Interviewer: The target is a nucleotidyltransferase domain-containing protein from Bacillota: MKPSEILSITSDEYQNVLGKNLCGIYIHGSLAFGCFNWNKSDIDFLVVVYENLTQAQKEALIRTLLRLNQAAPPKGFEMSVVLYGDCKDFNHPTPFQLHFSNAHIKEIVGNLSKYCRTMNGTDCDLAAHFTVVKKVGIVQYGKPIGREIYAY

The starting nanobody, numbered sequentially along its chain, is: DVQLVESGGGLVQPGGSLRLSCAASGFTEFIASMGWFRQAPGKEREFIGAIRSIDGSTYYAISERGRFTISRDNSKNTLYLQMNSLRPEDTAVYYCAATLINTDLDEVPREDLYWGQGTLVTVSS

The predicted pose of the binder on its target:
Amino acid sequence: MKPSEILSITSDEYQNVLGKNLCGIYIHGSLAFGCFNWNKSDIDFLVVVYENLTQAQKEALIRTLLRLNQAAPPKGFEMSVVLYGDCKDFNHPTPFQLHFSNAHIKEIVGNLSKYCRTMNGTDCDLAAHFTVVKKVGIVQYGKPIGREIYAY
Amino acid sequence: DVQLVESGGGLVQPGGSLRLSCAASGFTEFIASMGWFRQAPGKEREFIGAIRSIDGSTYYAISERGRFTISRDNSKNTLYLQMNSLRPEDTAVYYCAATLINTDLDEVPREDLYWGQGTLVTVSS
Repeated sequence: MKPSEILSITSDEYQNVLGKNLCGIYIHGSLAFGCFNWNKSDIDFLVVVYENLTQAQKEALIRTLLRLNQAAPPKGFEMSVVLYGDCKDFNHPTPFQLHFSNAHIKEIVGNLSKYCRTMNGTDCDLAAHFTVVKKVGIVQYGKPIGREIYAY
Repeated sequence: DVQLVESGGGLVQPGGSLRLSCAASGFTEFIASMGWFRQAPGKEREFIGAIRSIDGSTYYAISERGRFTISRDNSKNTLYLQMNSLRPEDTAVYYCAATLINTDLDEVPREDLYWGQGTLVTVSS
């Protein structure tokens, strides 16, 4: 399955889960730079929402990626969910609502409910990801990048 | 969590056959591959073979000589290892393993695999 097909399915499912809370889905990383390598790259994307995710929404977003991981690159996905307000009013390190990567899979399947309750924090690298999204990011879904994402 | 429980191990005479089972539970719809390893006394755990969930294709270690067959019952999330023409050197603990990562099972770091507790197979007169 091609990365574009995987992201299309992810986008459709995320729209169904988040409804009007979804501001946009933005691709960054090697796909955005045009240097994607199936064996060495993950699929990097940022999800921007207007309001805090519910527990049920967090679990649904994670389950989508767990299922698609069977057809994804070996490195899988790198996904973060951030609040729209945190994109406009830059904070360093930047808060996130949810994060998924292969490094967390064992923790996720060990106790998904606990993972979603306790996976709140900040990430110093999110500011760099915002800059990449603004410069070379691909809008998978939602509002244009230049108005919705704070850049360095 | 993903849980794997092996069964079917035991004592068997040389030339005999044995069928091992591995029952998977918890998050099983997300398993990308399942397979078998074995560990003989004093040796490292070695890959036998695996099956991919996406297309049901099987693959075996290069050293495998066609005496072992892997199959899966998708409706029960049960993996099988059919072992024929057993020899004393097949005596080992046999482990079921699984991954959620879309790559060959033997290429996943061992610490990132899900493991069963193992089932002992003894091939002896």

Designer: Every structure and binding outcome here is a computed prediction, not a laboratory measurement.

Interviewer: The first trial is p.Asn102Trp in CDR3. The binder's Asn102 hydrogen-bonds to the backbone of target Gln70 and Ala72 and rests against Gln70 and Ala71. What happens?

Designer: Predicted affinity is far lower, so the starting design remains the baseline. The variant has no reliable placement. Tryptophan is probably too bulky and cannot reproduce the small amide's hydrogen bonds.

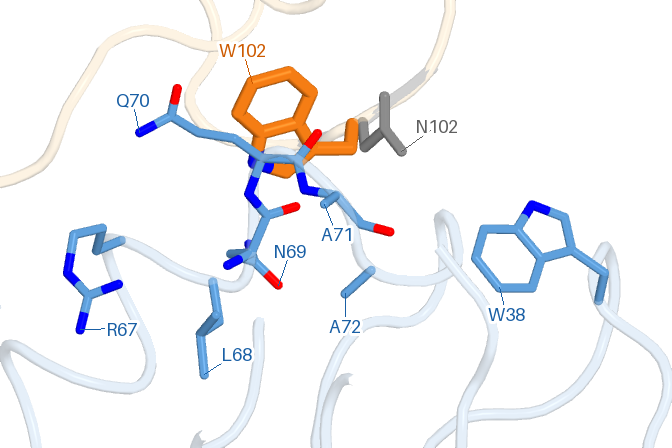
The p.Asn102Trp variant is overlaid on the earlier pose near target Gln70, Ala71 and Ala72, with the old side chain gray, the new one orange and target residues blue. Only one of the repeated predictions is pictured each time, with dashes for its possible hydrogen bonds; a bond that most other predictions lack is treated as absent in the text.

Interviewer: What about p.Phe30His in CDR1, where phenylalanine lies against target Leu66 and Arg67?

Designer: The modelled interface deteriorates sharply, and the binding position becomes uncertain. A smaller, more polar ring likely covers the leucine and the arginine's hydrocarbon stem poorly.

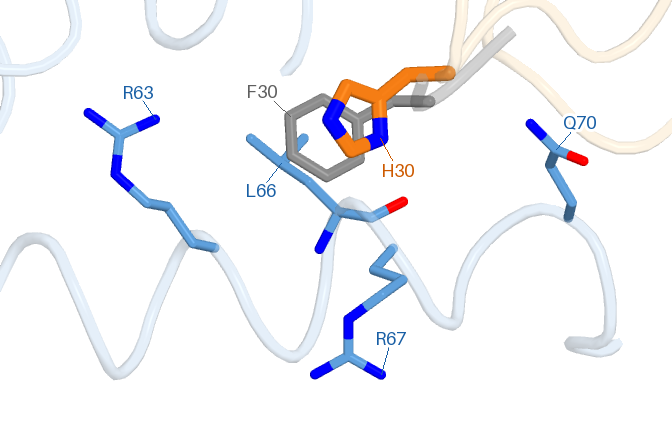
The edit p.Phe30His is shown with target Arg63, Leu66, Arg67 and Gln70.

Interviewer: In CDR3, p.Asp112Tyr replaces an aspartate that just grazes target Lys106. Does that matter?

Designer: It is expected to hurt, and no dependable pose emerges. Losing a negative charge near the lysine may contribute, but so faint a contact explains little.

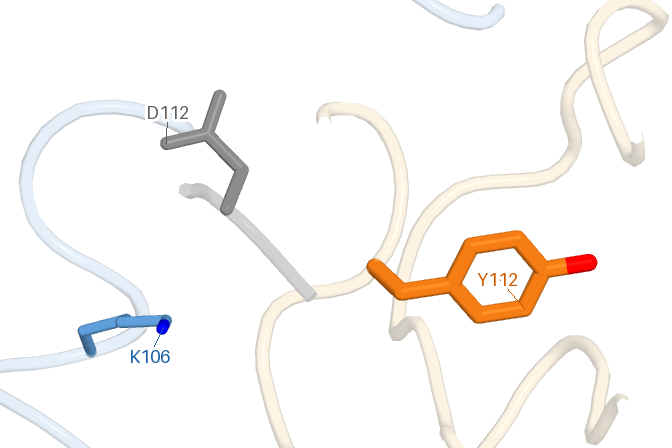
The p.Asp112Tyr variant is overlaid on the earlier pose beside target Lys106.

Interviewer: Next, p.Ile31Val comes with p.Leu100Ile. In CDR1, Ile31 brushes target Gln70. In CDR3, Leu100 touches target Ile105, and its backbone hydrogen-bonds to target Asn69.

Designer: The pair badly underperforms in silico and cannot be placed with confidence. Isoleucine branches closer to the backbone and might distort CDR3, though either edit could be responsible.

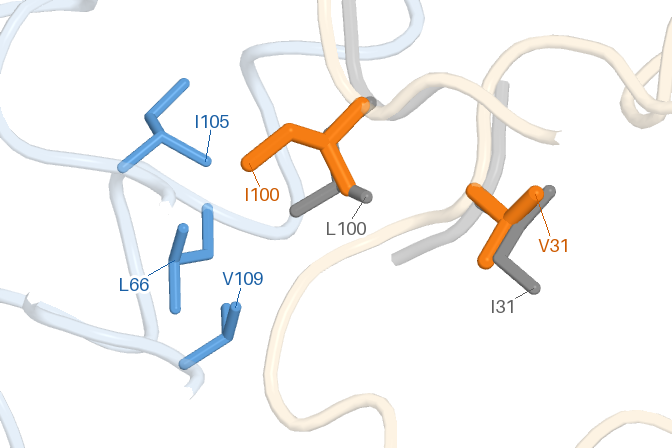
The variant with p.Leu100Ile and p.Ile31Val is overlaid on the earlier pose near target Leu66, Ile105 and Val109.

Interviewer: And p.Leu100Thr alone, replacing that same leucine against target Ile105?

Designer: Predicted affinity decreases steeply, with no trustworthy pose. Threonine is short, polar and branched near the backbone, so it probably cannot fill this hydrophobic spot.

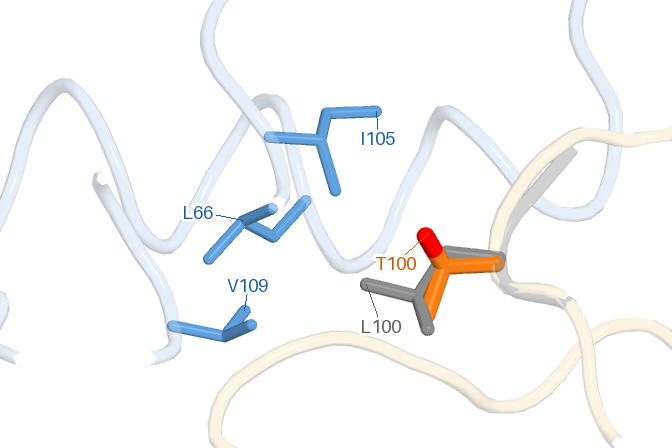
The p.Leu100Thr variant is overlaid on the earlier pose near target Leu66, Ile105 and Val109.

Interviewer: How does p.Asn102Tyr fare, at the asparagine bonded to the backbone of target Gln70 and Ala72?

Designer: It is expected to hurt greatly, and its placement is unresolved. With both aromatics faring poorly, this site appears to need a compact hydrogen-bonding side chain.

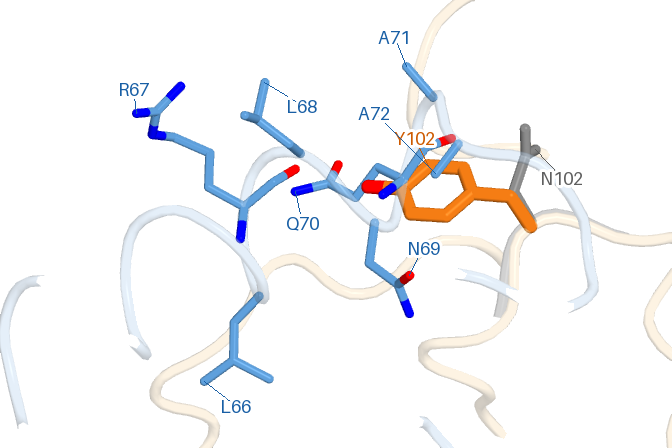
The p.Asn102Tyr variant is overlaid on the earlier pose beside target residues Leu66 through Ala72.

Interviewer: Next door, p.Ile101Ser changes the isoleucine that leans on target Pro74.

Designer: Predicted affinity is much lower, so the baseline is still the starting design. No convincing pose forms, perhaps because little serine offers the proline ring too little nonpolar surface.

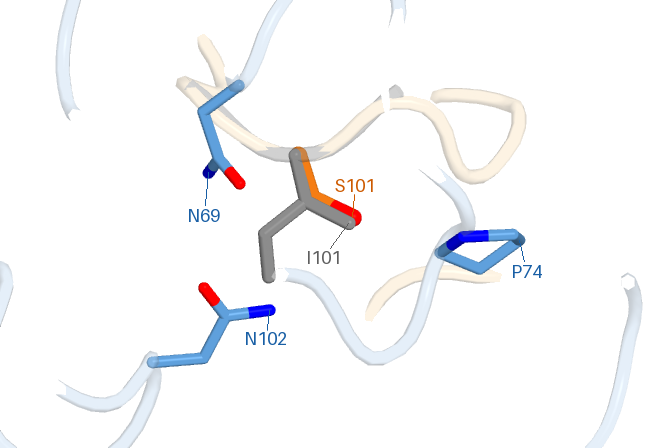
The p.Ile101Ser variant is overlaid on the earlier pose near the target's Asn69, Pro74 and Asn102.

Interviewer: What does p.Phe30Tyr do, at the ring lying against target Leu66 and Arg67?

Designer: It outperforms in silico and becomes the baseline. Tyr30 keeps both contacts and adds a hydrogen bond to target Arg63. The likely advantage is a polar tip gained without sacrificing the six-membered ring.

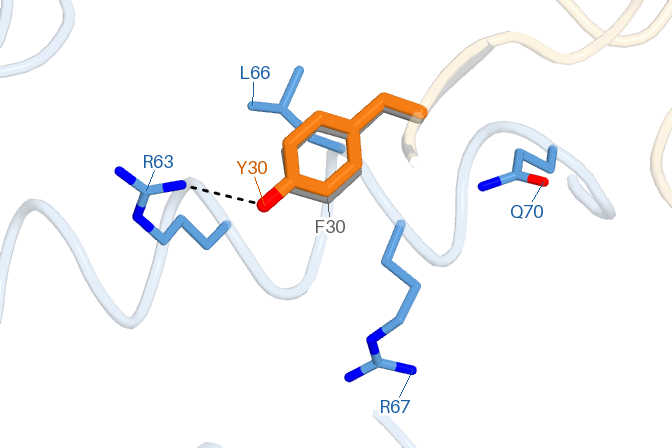
The edit p.Phe30Tyr is shown with target Arg63, Leu66, Arg67 and Gln70.

Interviewer: Now p.Ile54Leu is paired with p.Thr103Leu. In CDR2, Ile54 contacts target Ala71, while Thr103 in CDR3 contacts target Pro74.

Designer: Predicted affinity increases, and both edits join the baseline. Leu54 only skims target Gln70 and Ala71 here, while Leu103 stays on Pro74. Leucine may suit the proline better than threonine does, but neither edit's effect is isolated.

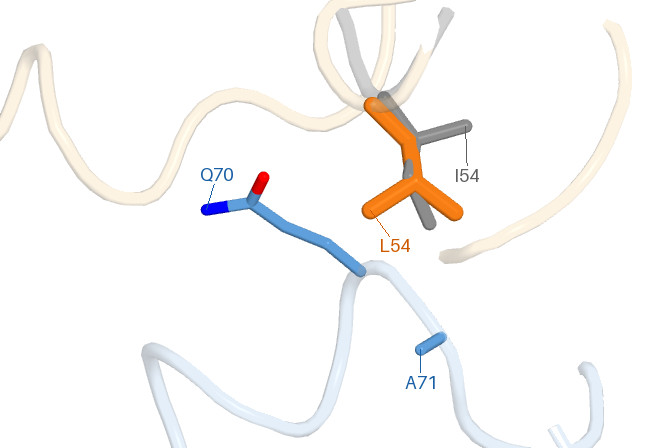
The edit p.Ile54Leu is shown beside target Gln70 and Ala71.

Interviewer: What about p.Ala32Phe with p.Ser53Gly? Ala32 in CDR1 sits against target Gln70, which Ser53 in CDR2 only just reaches.

Designer: Together they are expected to hurt severely, and neither is kept. Phe32 still meets Gln70, while Gly53 has no consistent contact. The ring might crowd the site, or glycine might loosen CDR2, but the contacts don't settle it.

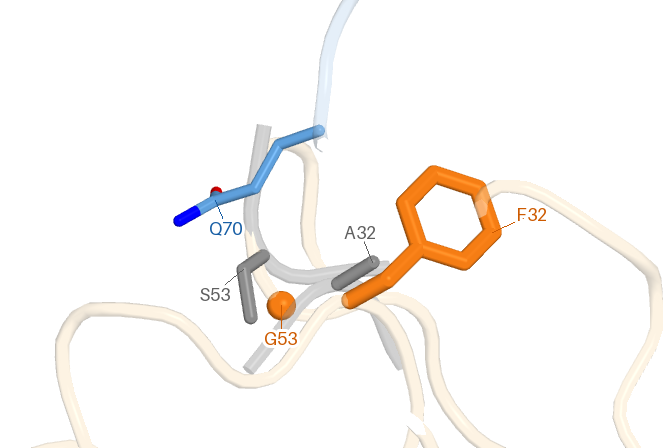
The edits p.Ala32Phe and p.Ser53Gly are shown with target Gln70.

Interviewer: Then comes p.Leu100Phe, at the leucine that touches target Ile105 and bonds through its backbone to target Asn69.

Designer: The modelled interface improves, making this the baseline. Phe100 retains both interactions and also reaches target Val109. The binder's Asp1 gains a backbone hydrogen bond with target Gly110, and its Val2 and Phe27 gain contacts with target Val109 and Leu112, respectively. Its Leu113 loses a backbone bond to target Lys106. The larger nonpolar side chain seems to fill this patch better.

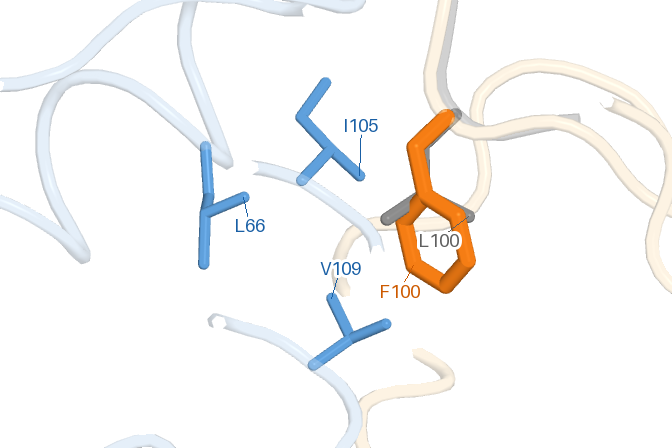
The edit p.Leu100Phe is shown with target Leu66, Ile105 and Val109.

Interviewer: In CDR1, p.Glu29Leu replaces a glutamate whose backbone hydrogen-bonds to target Gln70. What follows?

Designer: A large decrease in predicted affinity, so glutamate stays. Leu29 makes no lasting contact. The binder's Ser33, Ser53 and Leu54 engage target Gln70, but Asp1 loses its bond to target Val109, and Phe27 leaves target Leu66 and Val109. That suggests a shifted binder, although a backbone bond doesn't explain why the side chain matters.

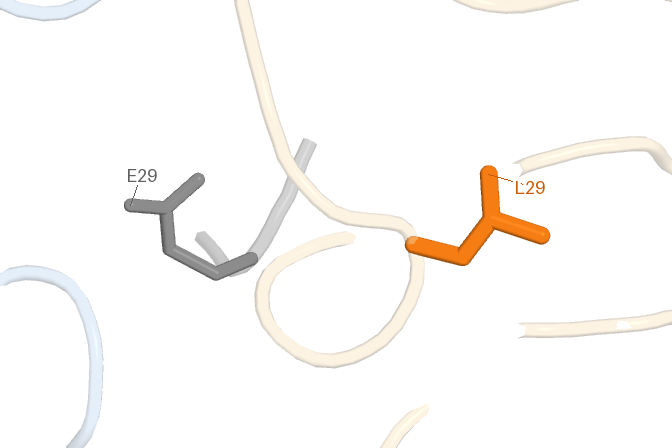
The edit p.Glu29Leu is shown with the old binder overlaid on the new pose.

Interviewer: And p.Tyr30Glu? The tyrosine hydrogen-bonds to target Arg63 and nestles against Arg63, Leu66 and Arg67.

Designer: It underperforms in silico by a wide margin and is dropped. Yet Glu30 forms a salt bridge with Arg63 and still touches the other two, and the binder's Phe27 also reaches Arg63. Presumably charge pairing cannot replace a broad aromatic surface.

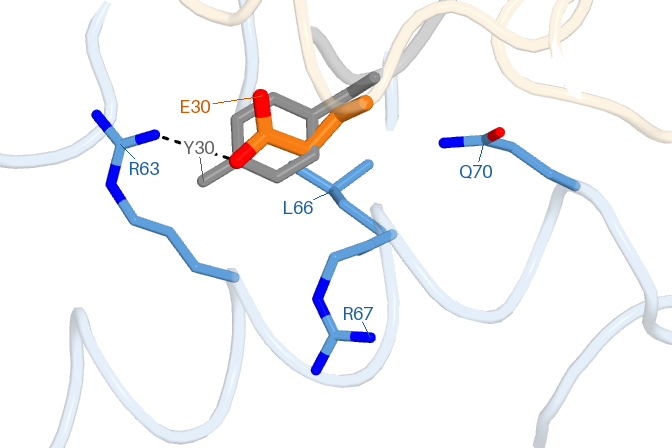
The edit p.Tyr30Glu is shown with target Arg63, Leu66, Arg67 and Gln70.

Interviewer: How about p.Val108Ile, at a CDR3 valine with no regular target contact?

Designer: Predicted affinity is essentially unchanged, and the baseline keeps valine. Isoleucine doesn't engage the target either, which probably explains it. The binder's Asp1 loses its bond to target Gly110 at no evident cost.

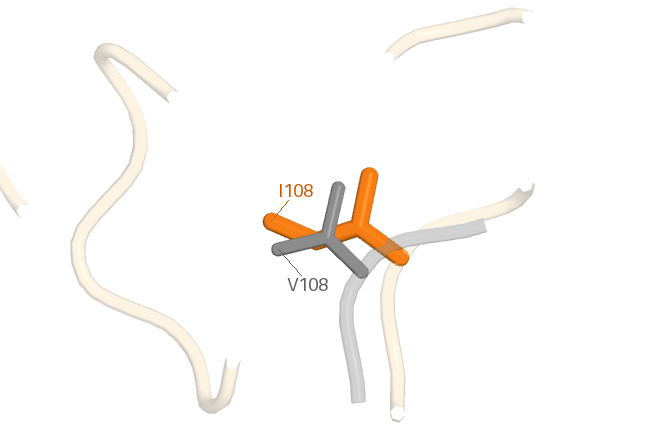
The edit p.Val108Ile is shown, with no target residue near enough to draw.

Interviewer: And p.Arg52Lys in CDR2, where arginine has no persistent target partner?

Designer: It performs about level in silico, so arginine stays. Lysine also lacks a partner, and the same Asp1 bond disappears. Keeping the charge at a noncontacting position plausibly disturbs little.

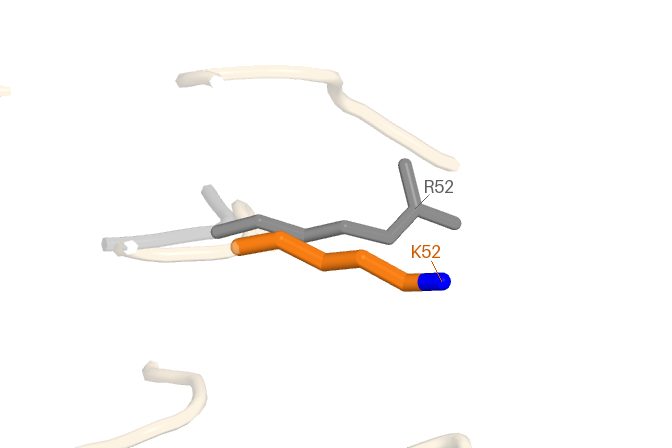
The edit p.Arg52Lys is shown, with no target residue within drawing range.

Interviewer: Which design is best overall?

Designer: The one carrying p.Phe30Tyr, p.Ile54Leu, p.Leu100Phe and p.Thr103Leu. Its interface is confidently modelled, and its predicted affinity is far higher than the starting design's: DVQLVESGGGLVQPGGSLRLSCAASGFTEYIASMGWFRQAPGKEREFIGAIRSLDGSTYYAISERGRFTISRDNSKNTLYLQMNSLRPEDTAVYYCAATFINLDLDEVPREDLYWGQGTLVTVSS

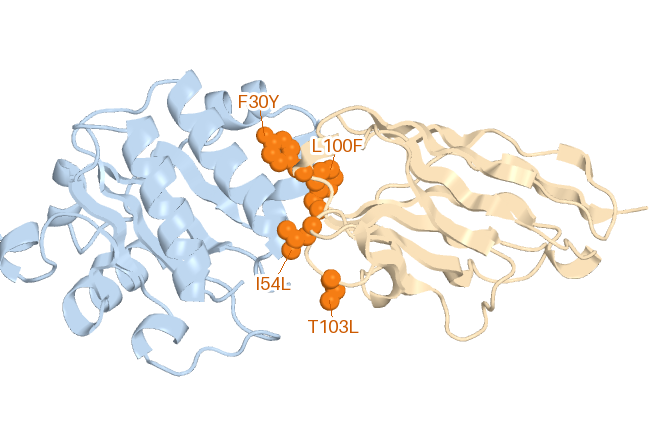
The whole final complex shows the target in pale blue and the binder in pale orange, with side chains that differ from the start as orange spheres.

Interviewer: What does this target want from a binder?

Designer: The predictions favor aromatics at two binder positions: tyrosine at 30, covering target Leu66 and Arg67 while bonding to Arg63, and phenylalanine at 100, against target Ile105 and Val109. The binder's Phe27 and N-terminus extend that contact around Val109. Position 102 prefers compact asparagine for bonding to the target backbone, and target Pro74 suits nonpolar partners: isoleucine at 101 and perhaps leucine at 103, which is supported only together with Leu54.

They also favor keeping the binder's Glu29 and Asp112. They disfavor large aromatics at 102, small polar residues at 100 or 101, Phe32 combined with Gly53, Val31 combined with Ile100, and histidine or glutamate at 30, even when glutamate brings a salt bridge.